# Reading an Acidic Surface: Antibody Mutants Against a *Giardia* Ubiquitin-like Domain

The target is a ubiquitin-like domain-containing protein from *Giardia intestinalis*, an intestinal parasite. The binder is an antibody Fv, a heavy and a light variable domain. The structures and binding effects described here are all computed estimates, and only experiments could confirm them.

Target sequence: MLYILVKRDKDSYYLLVDPAERVDSICRILGRLIGNDPQDIQLLLNGQPIDADLGIFDLDLDEYSTVTYKLRTIVSHDAEMKPVYEYI

Starting design: VH: QVQLKQSDAELVKPGASVKISCKASGYEEYKGKIHWVKQKPEQGLDWIGYIRLSKDYEKYNEKFKDKVTLTADKSSSTASMHLNSLTSEDSAVYFCKRGRIKEQYWGQGTTLTVSS VL: DILMTQSHKFMSTSVGDRVSITCKASQDVGNSLAWYQQKPGRSPKVLIYSRNKRATGVPDRFTGSGSGTDFTLTISNVQSEDLTDYFCQQTNFGKTTFGVGTKLELK

Predicted starting complex, target first:
Amino acid sequence: MLYILVKRDKDSYYLLVDPAERVDSICRILGRLIGNDPQDIQLLLNGQPIDADLGIFDLDLDEYSTVTYKLRTIVSHDAEMKPVYEYI
Amino acid sequence: QVQLKQSDAELVKPGASVKISCKASGYEEYKGKIHWVKQKPEQGLDWIGYIRLSKDYEKYNEKFKDKVTLTADKSSSTASMHLNSLTSEDSAVYFCKRGRIKEQYWGQGTTLTVSS
Amino acid sequence: DILMTQSHKFMSTSVGDRVSITCKASQDVGNSLAWYQQKPGRSPKVLIYSRNKRATGVPDRFTGSGSGTDFTLTISNVQSEDLTDYFCQQTNFGKTTFGVGTKLELK
């Protein structure tokens, strides 16, 4: 198990994660804490989006790594009435 | 482009010490992790450890703790690996590398030959 | 430490063939496995990460499969430039380890 700090603006969460799991497990844990669908959470490492299918060990995290997140919201619909998303 | 340039090949005597350097260049000053890997013929690769230049933080594979000391110079974006008490078992090609698993940058390798 | 075993040090093949290189972990590493290609005198190049994902610029004739402890790199339609060394790497547990490599040679 690994503790990671995940931040957005003024919000910070210490998450206990299983590094043998994929990154999407972090989105599930965080989603439960903040009340969001995990699919609406985008994690970033040093400002770069993280592929949710990567193994957590593949992130090469240590205590000095910066993990942040953005939230997906619907901002419009396209001509086929599919949602258009924005991450904030 | 990000590049890692390693110091030239070394030929040294048993019992000596050596320093192998790895200079990062590219779009900005280097401040992330540099990993070190040892490659012996027919034995594949061994992970040695890494150093974080921005924090002077290093982590070692326990196998190499007594052999290797990692240092860094932030101003020149250069990581260095110091090997002590050299034996023929230390003869290998040594690589530095950085980046995530999907997009990696490797140095060209430094051949160390310990003549015993 | 997790031992990564590539049972064949050498494998022979012909251009145009299909070849599979195997790698076995001493314990379950999930999907956290990578494959590397290394040409003589060159640094390693990642081909496959997370078991079956191709790195940028890697041709689709390279595929990864398996899970847990048993992993396979398959090269379909082997090209002459593919006749070189291949290593597996487990990336799951705190200390990464590598297989000793398999050299792919012309039959």
């Amino acid at each position: 198990m690994l503790y990671i700090l995940v931040k957005r603006d003024k919000d910070s969460y210490y998450l206990l994660v299983d590094p043998a799991e994929r990154v999407d497990s972090i989105c599930r844990i965080l989603g439960r804490l903040i009340g969001n669908d995990p699919q609406d959470i985008q994690l970033l490492l040093n400002g770069q989006p993280i592929d949710a299918d990567l193994g957590i060990f593949d992130l090469d995290l240590d205590e000095y790594s910066t993990v942040t997140y953005k939230l997906r919201t619907i901002v419009s619909h396209d001509a086929e009435m599919k949602p258009v998303y924005e991450y904030i | 482009q990000v590049q890692l340039k390693q110091s030239d090949a070394e030929l040294v005597k048993p019992g000596a010490s050596v320093k192998i350097s790895c200079k990062a260049s590219g779009y900005e000053e280097y401040k992330g992790k540099i990993h070190w890997v040892k490659q012996k013929p027919e034995q594949g690769l061994d992970w040695i450890g890494y150093i974080r230049l921005s924090k002077d933080y290093e982590k070692y594979n326990e196998k190499f703790k007594d052999k290797v000391t990692l240092t860094a110079d932030k101003s020149s974006s250069t990581a260095s690996m110091h090997l002590n008490s050299l034996t023929s078992e230390d003869s290998a090609v040594y690589f530095c590398k950085r980046g995530r698993i999907k997009e990696q940058y490797w140095g060209q390798g430094t051949t160390l030959t310990v003549s015993s | 430490d997790i031992l990564m075993t590539q049972s064949h040090k050498f494998m022979s093949t012909s251009v145009g063939d299909r070849v599979s290189i195997t790698c076995k972990a001493s314990q379950d590493v999930g999907n956290s496995l990578a494959w590397y290609q290394q040409k003589p005198g060159r640094s390693p190049k990642v081909l496959i990460y997370s078991r079956n994902k191709r790195a940028t610029g890697v041709p689709d004739r390279f595929t990864g499969s398996g899970s847990g402890t048993d992993f396979t790199l398959t090269i379909s339609n082997v090209q002459s430039e593919d006749l070189t060394d291949y290593f597996c790497q487990q990336t799951n547990f705190g200390k990464t380890t590598f297989g000793v490599g398999t050299k792919l040679e012309l039959k």

Binder residues carry the prefix H: or L: for their chain, and names without a prefix belong to the target. Numbering runs sequentially along each chain, so it does not follow the usual antibody schemes.

The site is mostly loops, and it is rich in acid. D51, D53, D58, D60 and D62 spread negative charge across it, while L45, L54, F57 and Y64 offer greasy or aromatic surface. R22 is a lone positive charge near the light chain.

In the starting model, the heavy chain covers the D60 to S65 stretch. H:K33 and H:R52 form salt bridges there, H:H35 and H:Y50 add hydrogen bonds, and H:K55 and H:Y57 lie against Y64. The light chain covers D53 to D58 through L:Y49, L:S50, L:K53, L:T91 and L:F93.

## L:S50H

What happens when the small serine at L:50, in CDR-L2, becomes histidine? The mutant is a poorer predicted binder, so the working design stays as it is. L:S50 hydrogen-bonds to D58. The model gives no trustworthy placement for the histidine, so its contacts can't be read; its larger ring may simply be hard to fit here.

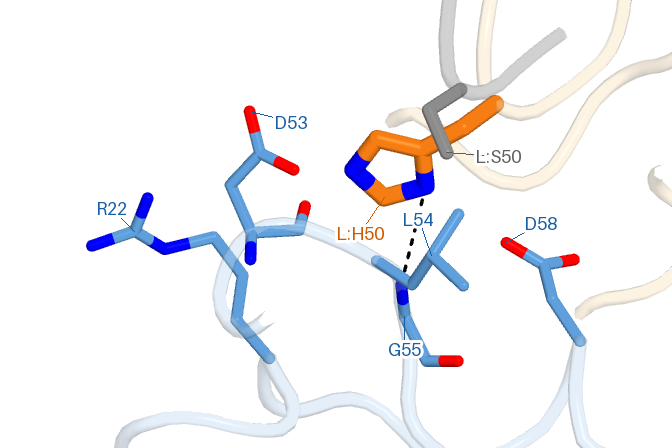
L:S50H near R22, D53, L54, G55 and D58, with the old side chain in gray, the new one in orange and the target in blue. Here and below, any dashes link polar atoms that lie close in one sampled model; some don't hold up in repeat predictions, and the text doesn't count them.

## H:K33L

H:K33 sits in CDR-H1, facing D60 and D62. What does leucine do in its place? Computed binding goes down, and the lysine is kept. It forms salt bridges with both aspartates and a hydrogen bond to the backbone of D60. Leucine is about as bulky but has no charge, which probably explains the loss, though the mutant's own pose is too uncertain to show it.

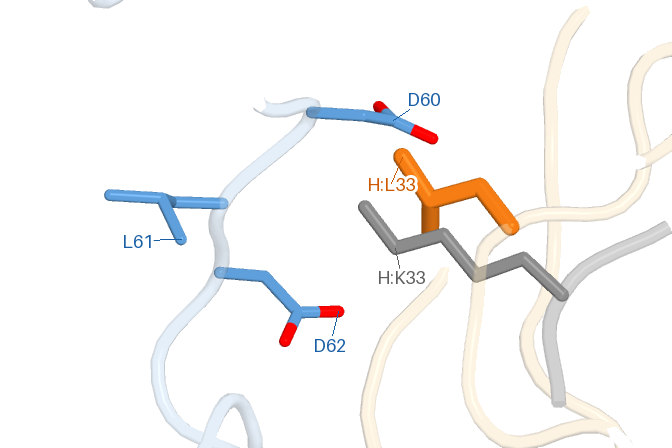
H:K33L beside D60, L61 and D62, with the mutant laid onto the earlier design's pose.

## H:I101V

Does trimming one carbon from H:I101, in CDR-H3, matter? Predicted affinity hardly moves with valine, and the working design is unchanged. Isoleucine rests against D58, and so does valine. The two side chains are both greasy and close in size, which fits the flat result.

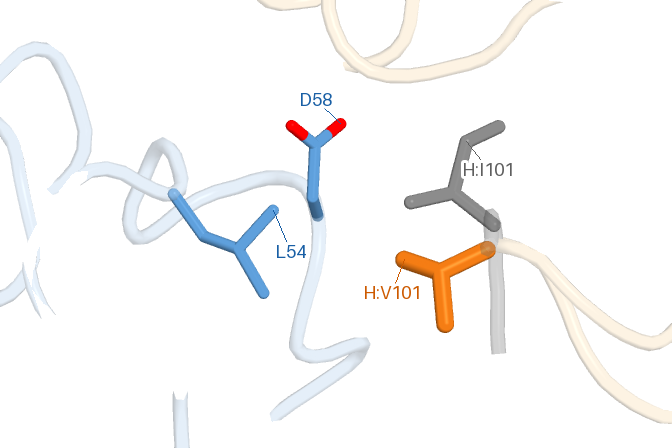
H:I101V near L54 and D58.

## L:Y49N

L:Y49 is a framework residue next to CDR-L2. Can asparagine stand in for it? The mutant is predicted to bind less well, and the tyrosine stays. Its ring lies against L54, a greasy leucine. Asparagine is smaller and polar, so it likely offers that leucine less, but its modelled position is not reliable enough to confirm this.

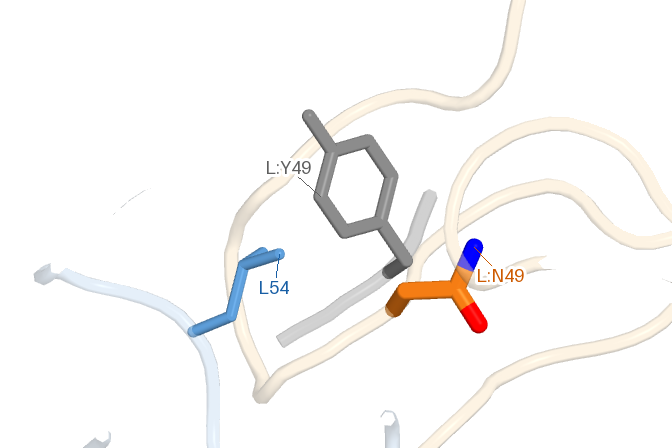
L:Y49N beside L54.

## L:T91S

How much does the methyl group of L:T91, in CDR-L3, contribute? Computed binding stays about level with serine, and the replacement is not carried forward. Threonine hydrogen-bonds to D58, whereas serine only grazes F57. Meanwhile L:N31 picks up hydrogen bonds to R22 and to the backbone of A20, which may offset the loss.

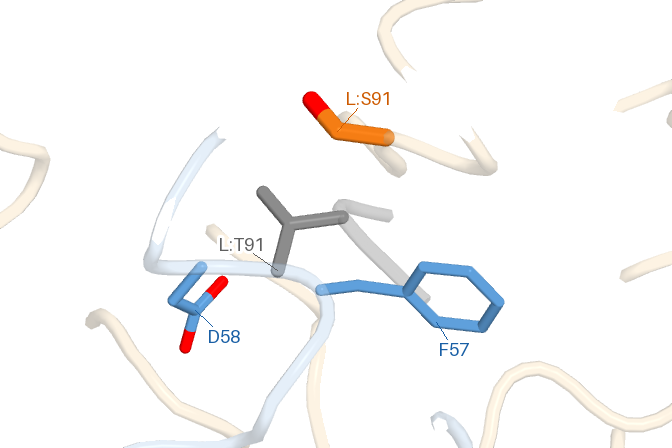
L:T91S near F57 and D58.

## L:N92V + L:F93N

What if two neighbours in CDR-L3 change together, with valine at L:92 and asparagine at L:93? The double mutant scores no real change in predicted affinity, so the working design stands. L:V92 now lies against A20, while L:N93 gives up most of the phenylalanine's contact with F57. The hydrogen bond from L:S50 to D58 also disappears, and L:R51 comes near R22, a like charge. Gains and losses may cancel, but the pair can't be separated.

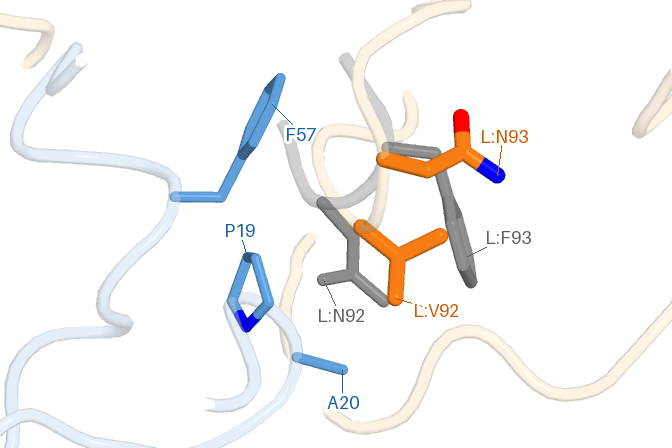
L:N92V and L:F93N near P19, A20 and F57.

## H:Y57V + L:F93Y

Here one replacement falls in each chain: valine for the CDR-H2 tyrosine at H:57, and tyrosine for phenylalanine at L:93. Do they shift the balance? The mutant comes out about even in computed binding, and neither change is kept. H:V57 still rests against Y64, but L:Y93 mostly loses F57, and L:S50 loses its hydrogen bond to D58. H:R100 gains contact with Q48, which may compensate.

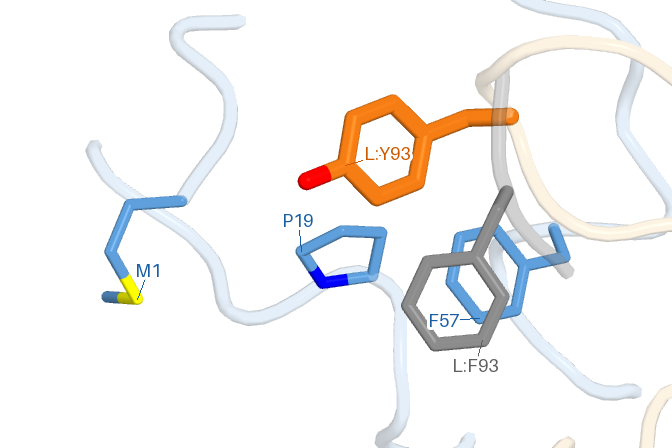
L:F93Y near M1, P19 and F57, with the old binder laid onto the new pose.

## H:K31D + H:G99I

H:K31 in CDR-H1 and H:G99 in CDR-H3 both lack steady target contact. What do aspartate and isoleucine do there? Computed binding goes up, and this mutant becomes the working design. H:I99 now lies against D60, H:Y50 adds contact with D62, and H:I101 shifts from D58 to L59. H:D31 still makes no steady contact. The added surface at H:99 is a plausible source of the gain, but no mutant tests either replacement alone.

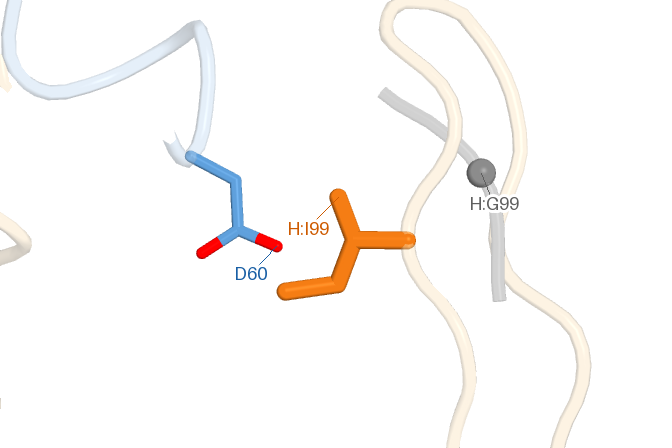
H:G99I beside D60.

## L:G94A

Does a single methyl group at L:94, in CDR-L3, change anything? Predicted affinity stays about where it was, and the glycine remains. Both residues merely graze F57, so a flat result is unsurprising.

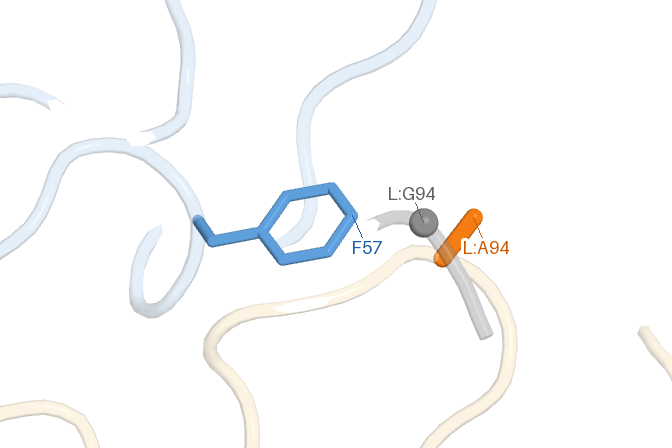
L:G94A near F57.

## L:S50H, a second time

How does the same histidine fare on the updated working design? This time it is neither a better nor a poorer predicted binder, and serine stays. The pose is now readable: L:H50 keeps a hydrogen bond to D58, adds one to the backbone of D53, and rests against L54 and D58. Those extra contacts bring no predicted benefit, and the contacts don't explain why.

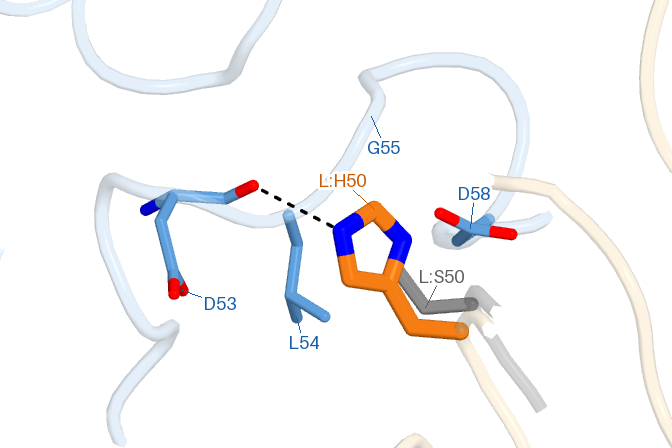
L:S50H near D53, L54, G55 and D58 on the updated design.

## H:I101Q

H:I101 now rests against L45 and L59. What does a polar glutamine do instead? Predicted affinity rises, and the glutamine joins the working design. H:Q101 hydrogen-bonds to the backbone of P49 and D51 and lies against L54. Nearby, H:K102 forms a salt bridge with D51. Glutamine's polar end can satisfy backbone groups that isoleucine cannot, which likely helps.

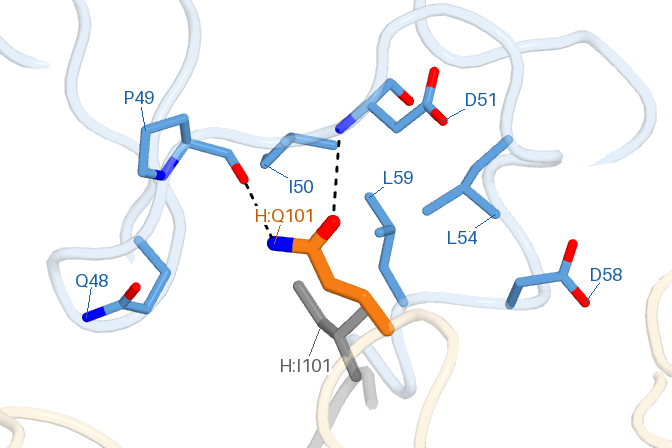
H:I101Q near Q48, P49, I50, D51, L54, D58 and L59.

## H:K102G

That salt bridge puts H:K102, in CDR-H3, against an acid. What if glycine removes the whole side chain? The mutant is a better predicted binder, and the glycine is carried forward. The bridge to D51 goes, but H:G102 forms a backbone-to-backbone hydrogen bond with D58, H:Q101 reaches the backbone of Q48, and L:N31 bonds with A20. Small, flexible glycine may let the loop settle closer, which would outweigh the lost charge.

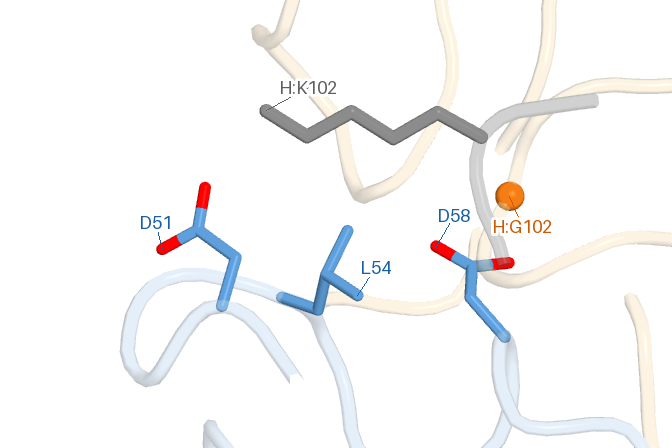
H:K102G near D51, L54 and D58.

## L:T91K

L:T91 now only skims F57 and D58. Does a long, charged lysine change that? Computed binding goes up again, and the lysine enters the working design. L:K91 forms a salt bridge with D58 and lies along F57. A few contacts elsewhere fade, including H:Y30 with N46. Positive charge beside an aspartate is the likely reason for the gain.

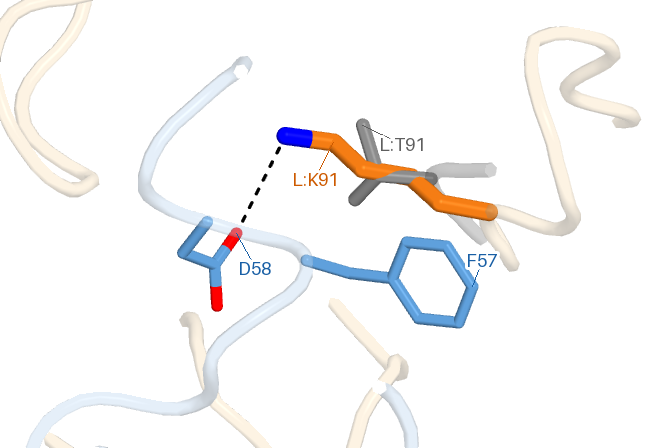
L:T91K near F57 and D58.

## L:G30Y

Could a large aromatic at L:30, in CDR-L1, find a use near A20? Predicted affinity falls, and the glycine stays. The tyrosine does lie against A20, but L:N31 loses its backbone-to-backbone hydrogen bond there and L:K53 loses packing with D53. The bulk may push neighbours out of place.

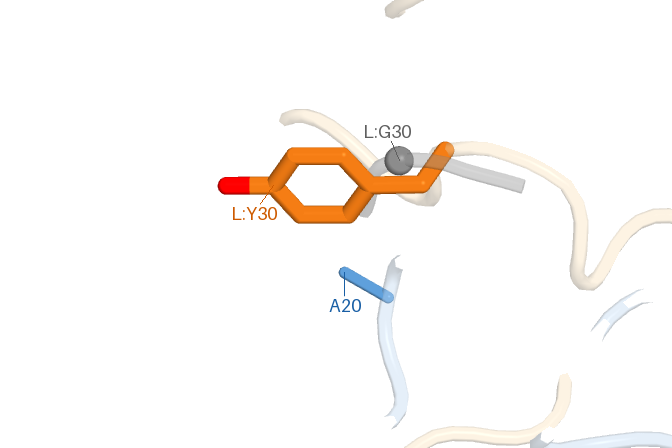
L:G30Y near A20.

## H:K33N

At H:33, how does asparagine compare with the lysine? It is a far poorer predicted binder, and the lysine remains. Asparagine keeps a hydrogen bond to D60 but loses both salt bridges, and the whole modelled pose changes. A shorter, uncharged side chain probably can't hold this acidic patch.

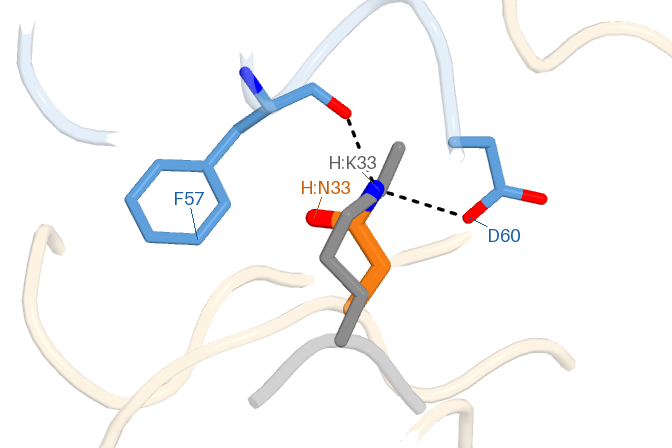
H:K33N near F57 and D60, with the old binder laid onto the new pose.

## L:F93I

L:F93 rests against P19 and F57. Is isoleucine, greasy but not aromatic, an adequate substitute? Computed binding is essentially unchanged, and the phenylalanine is kept. L:I93 just brushes F57, while L:S50 gains contact with L54, perhaps making up the difference.

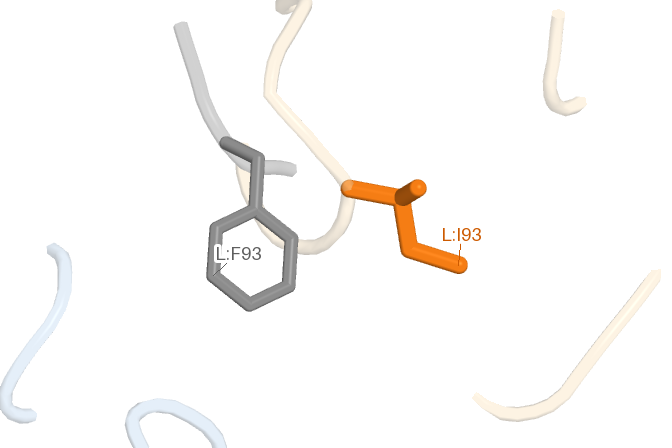
L:F93I, with the old binder laid onto the new pose and no target residue close enough to draw.

## H:G32Y + L:N31K

What follows from tyrosine at H:32, in CDR-H1, together with lysine at L:31, in CDR-L1? The mutant is predicted to bind less well, and the working design holds. H:Y32 makes no steady contact. L:K31 gains a salt bridge with E21 but loses the asparagine's hydrogen bond to R22, and it now sits against that arginine, a like charge. That clash may contribute, though the two replacements were not tested apart.

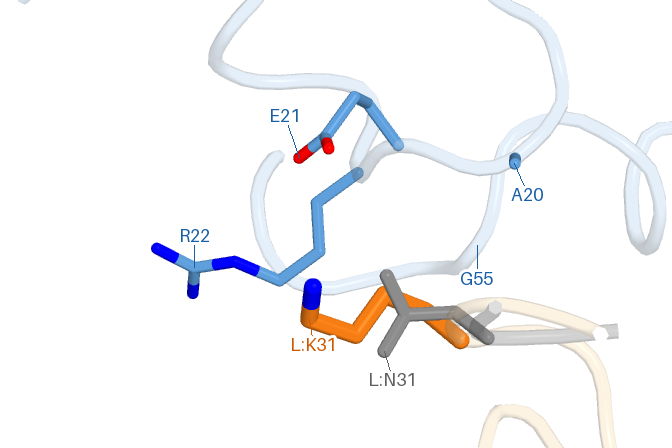
L:N31K near A20, E21, R22 and G55.

## H:H35S

H:H35, in CDR-H1, hydrogen-bonds to D60 and rests against it. Can serine do the job? Predicted affinity drops sharply, and the histidine stays. H:S35 has no steady target contact, and the neighbours suffer too: H:Y50 loses packing with D62, and H:I99 with D60. L:K91 gains a salt bridge with D60, but that is evidently not enough. Serine is probably too small to reach.

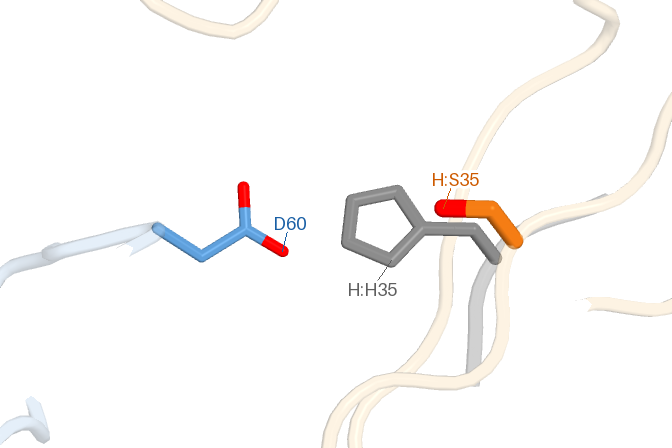
H:H35S near D60.

## The final design

The best design carries H:K31D, H:G99I, H:I101Q, H:K102G and L:T91K, and is predicted to bind far better than the starting one.

Final design: VH: QVQLKQSDAELVKPGASVKISCKASGYEEYDGKIHWVKQKPEQGLDWIGYIRLSKDYEKYNEKFKDKVTLTADKSSSTASMHLNSLTSEDSAVYFCKRIRQGEQYWGQGTTLTVSS VL: DILMTQSHKFMSTSVGDRVSITCKASQDVGNSLAWYQQKPGRSPKVLIYSRNKRATGVPDRFTGSGSGTDFTLTISNVQSEDLTDYFCQQKNFGKTTFGVGTKLELK

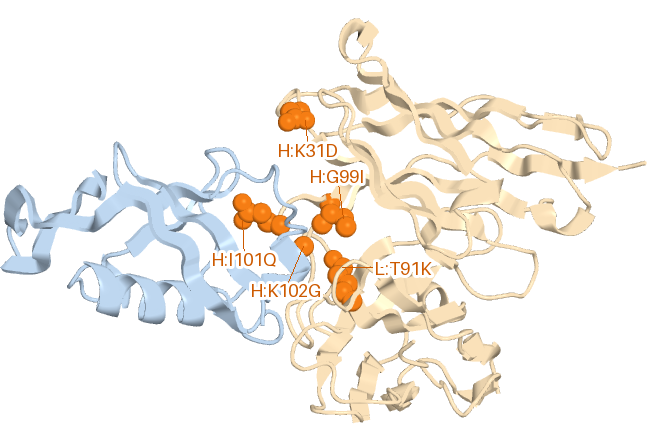
The whole final complex, with the target in pale blue, the binder in pale orange and the changed side chains as orange spheres.

## What this target wants from a binder

The predictions favor a heavy chain anchored on D60 and D62. H:33 wants a long positive side chain, since both leucine and asparagine cost predicted affinity. H:35 wants histidine rather than serine, which is too small to keep the contact with D60. H:R52 adds a salt bridge with D62 in the model, but it was never varied.

In CDR-H3, the chemistry is less obvious. H:101 does well with a polar side chain that can bond to the target's backbone around P49, while swapping one greasy residue for another changes little. H:102 favors glycine over lysine, so an available salt bridge is not always worth its side chain. Isoleucine at H:99 looks useful, but it arrived together with H:K31D.

On the light chain, L:91 favors lysine, which pairs with D58, whereas serine there brings no gain. L:49 favors tyrosine over asparagine beside L54. L:93 is tolerant: isoleucine alone changes little, and so do asparagine and tyrosine, though each of those came with a second replacement. L:50 gains nothing from histidine in either test.

What should be avoided? Losing positive charge at H:33 is costly, and so is bulk at L:30. Extra positive charge near R22 is also suspect, but that doubt rests on a paired mutant.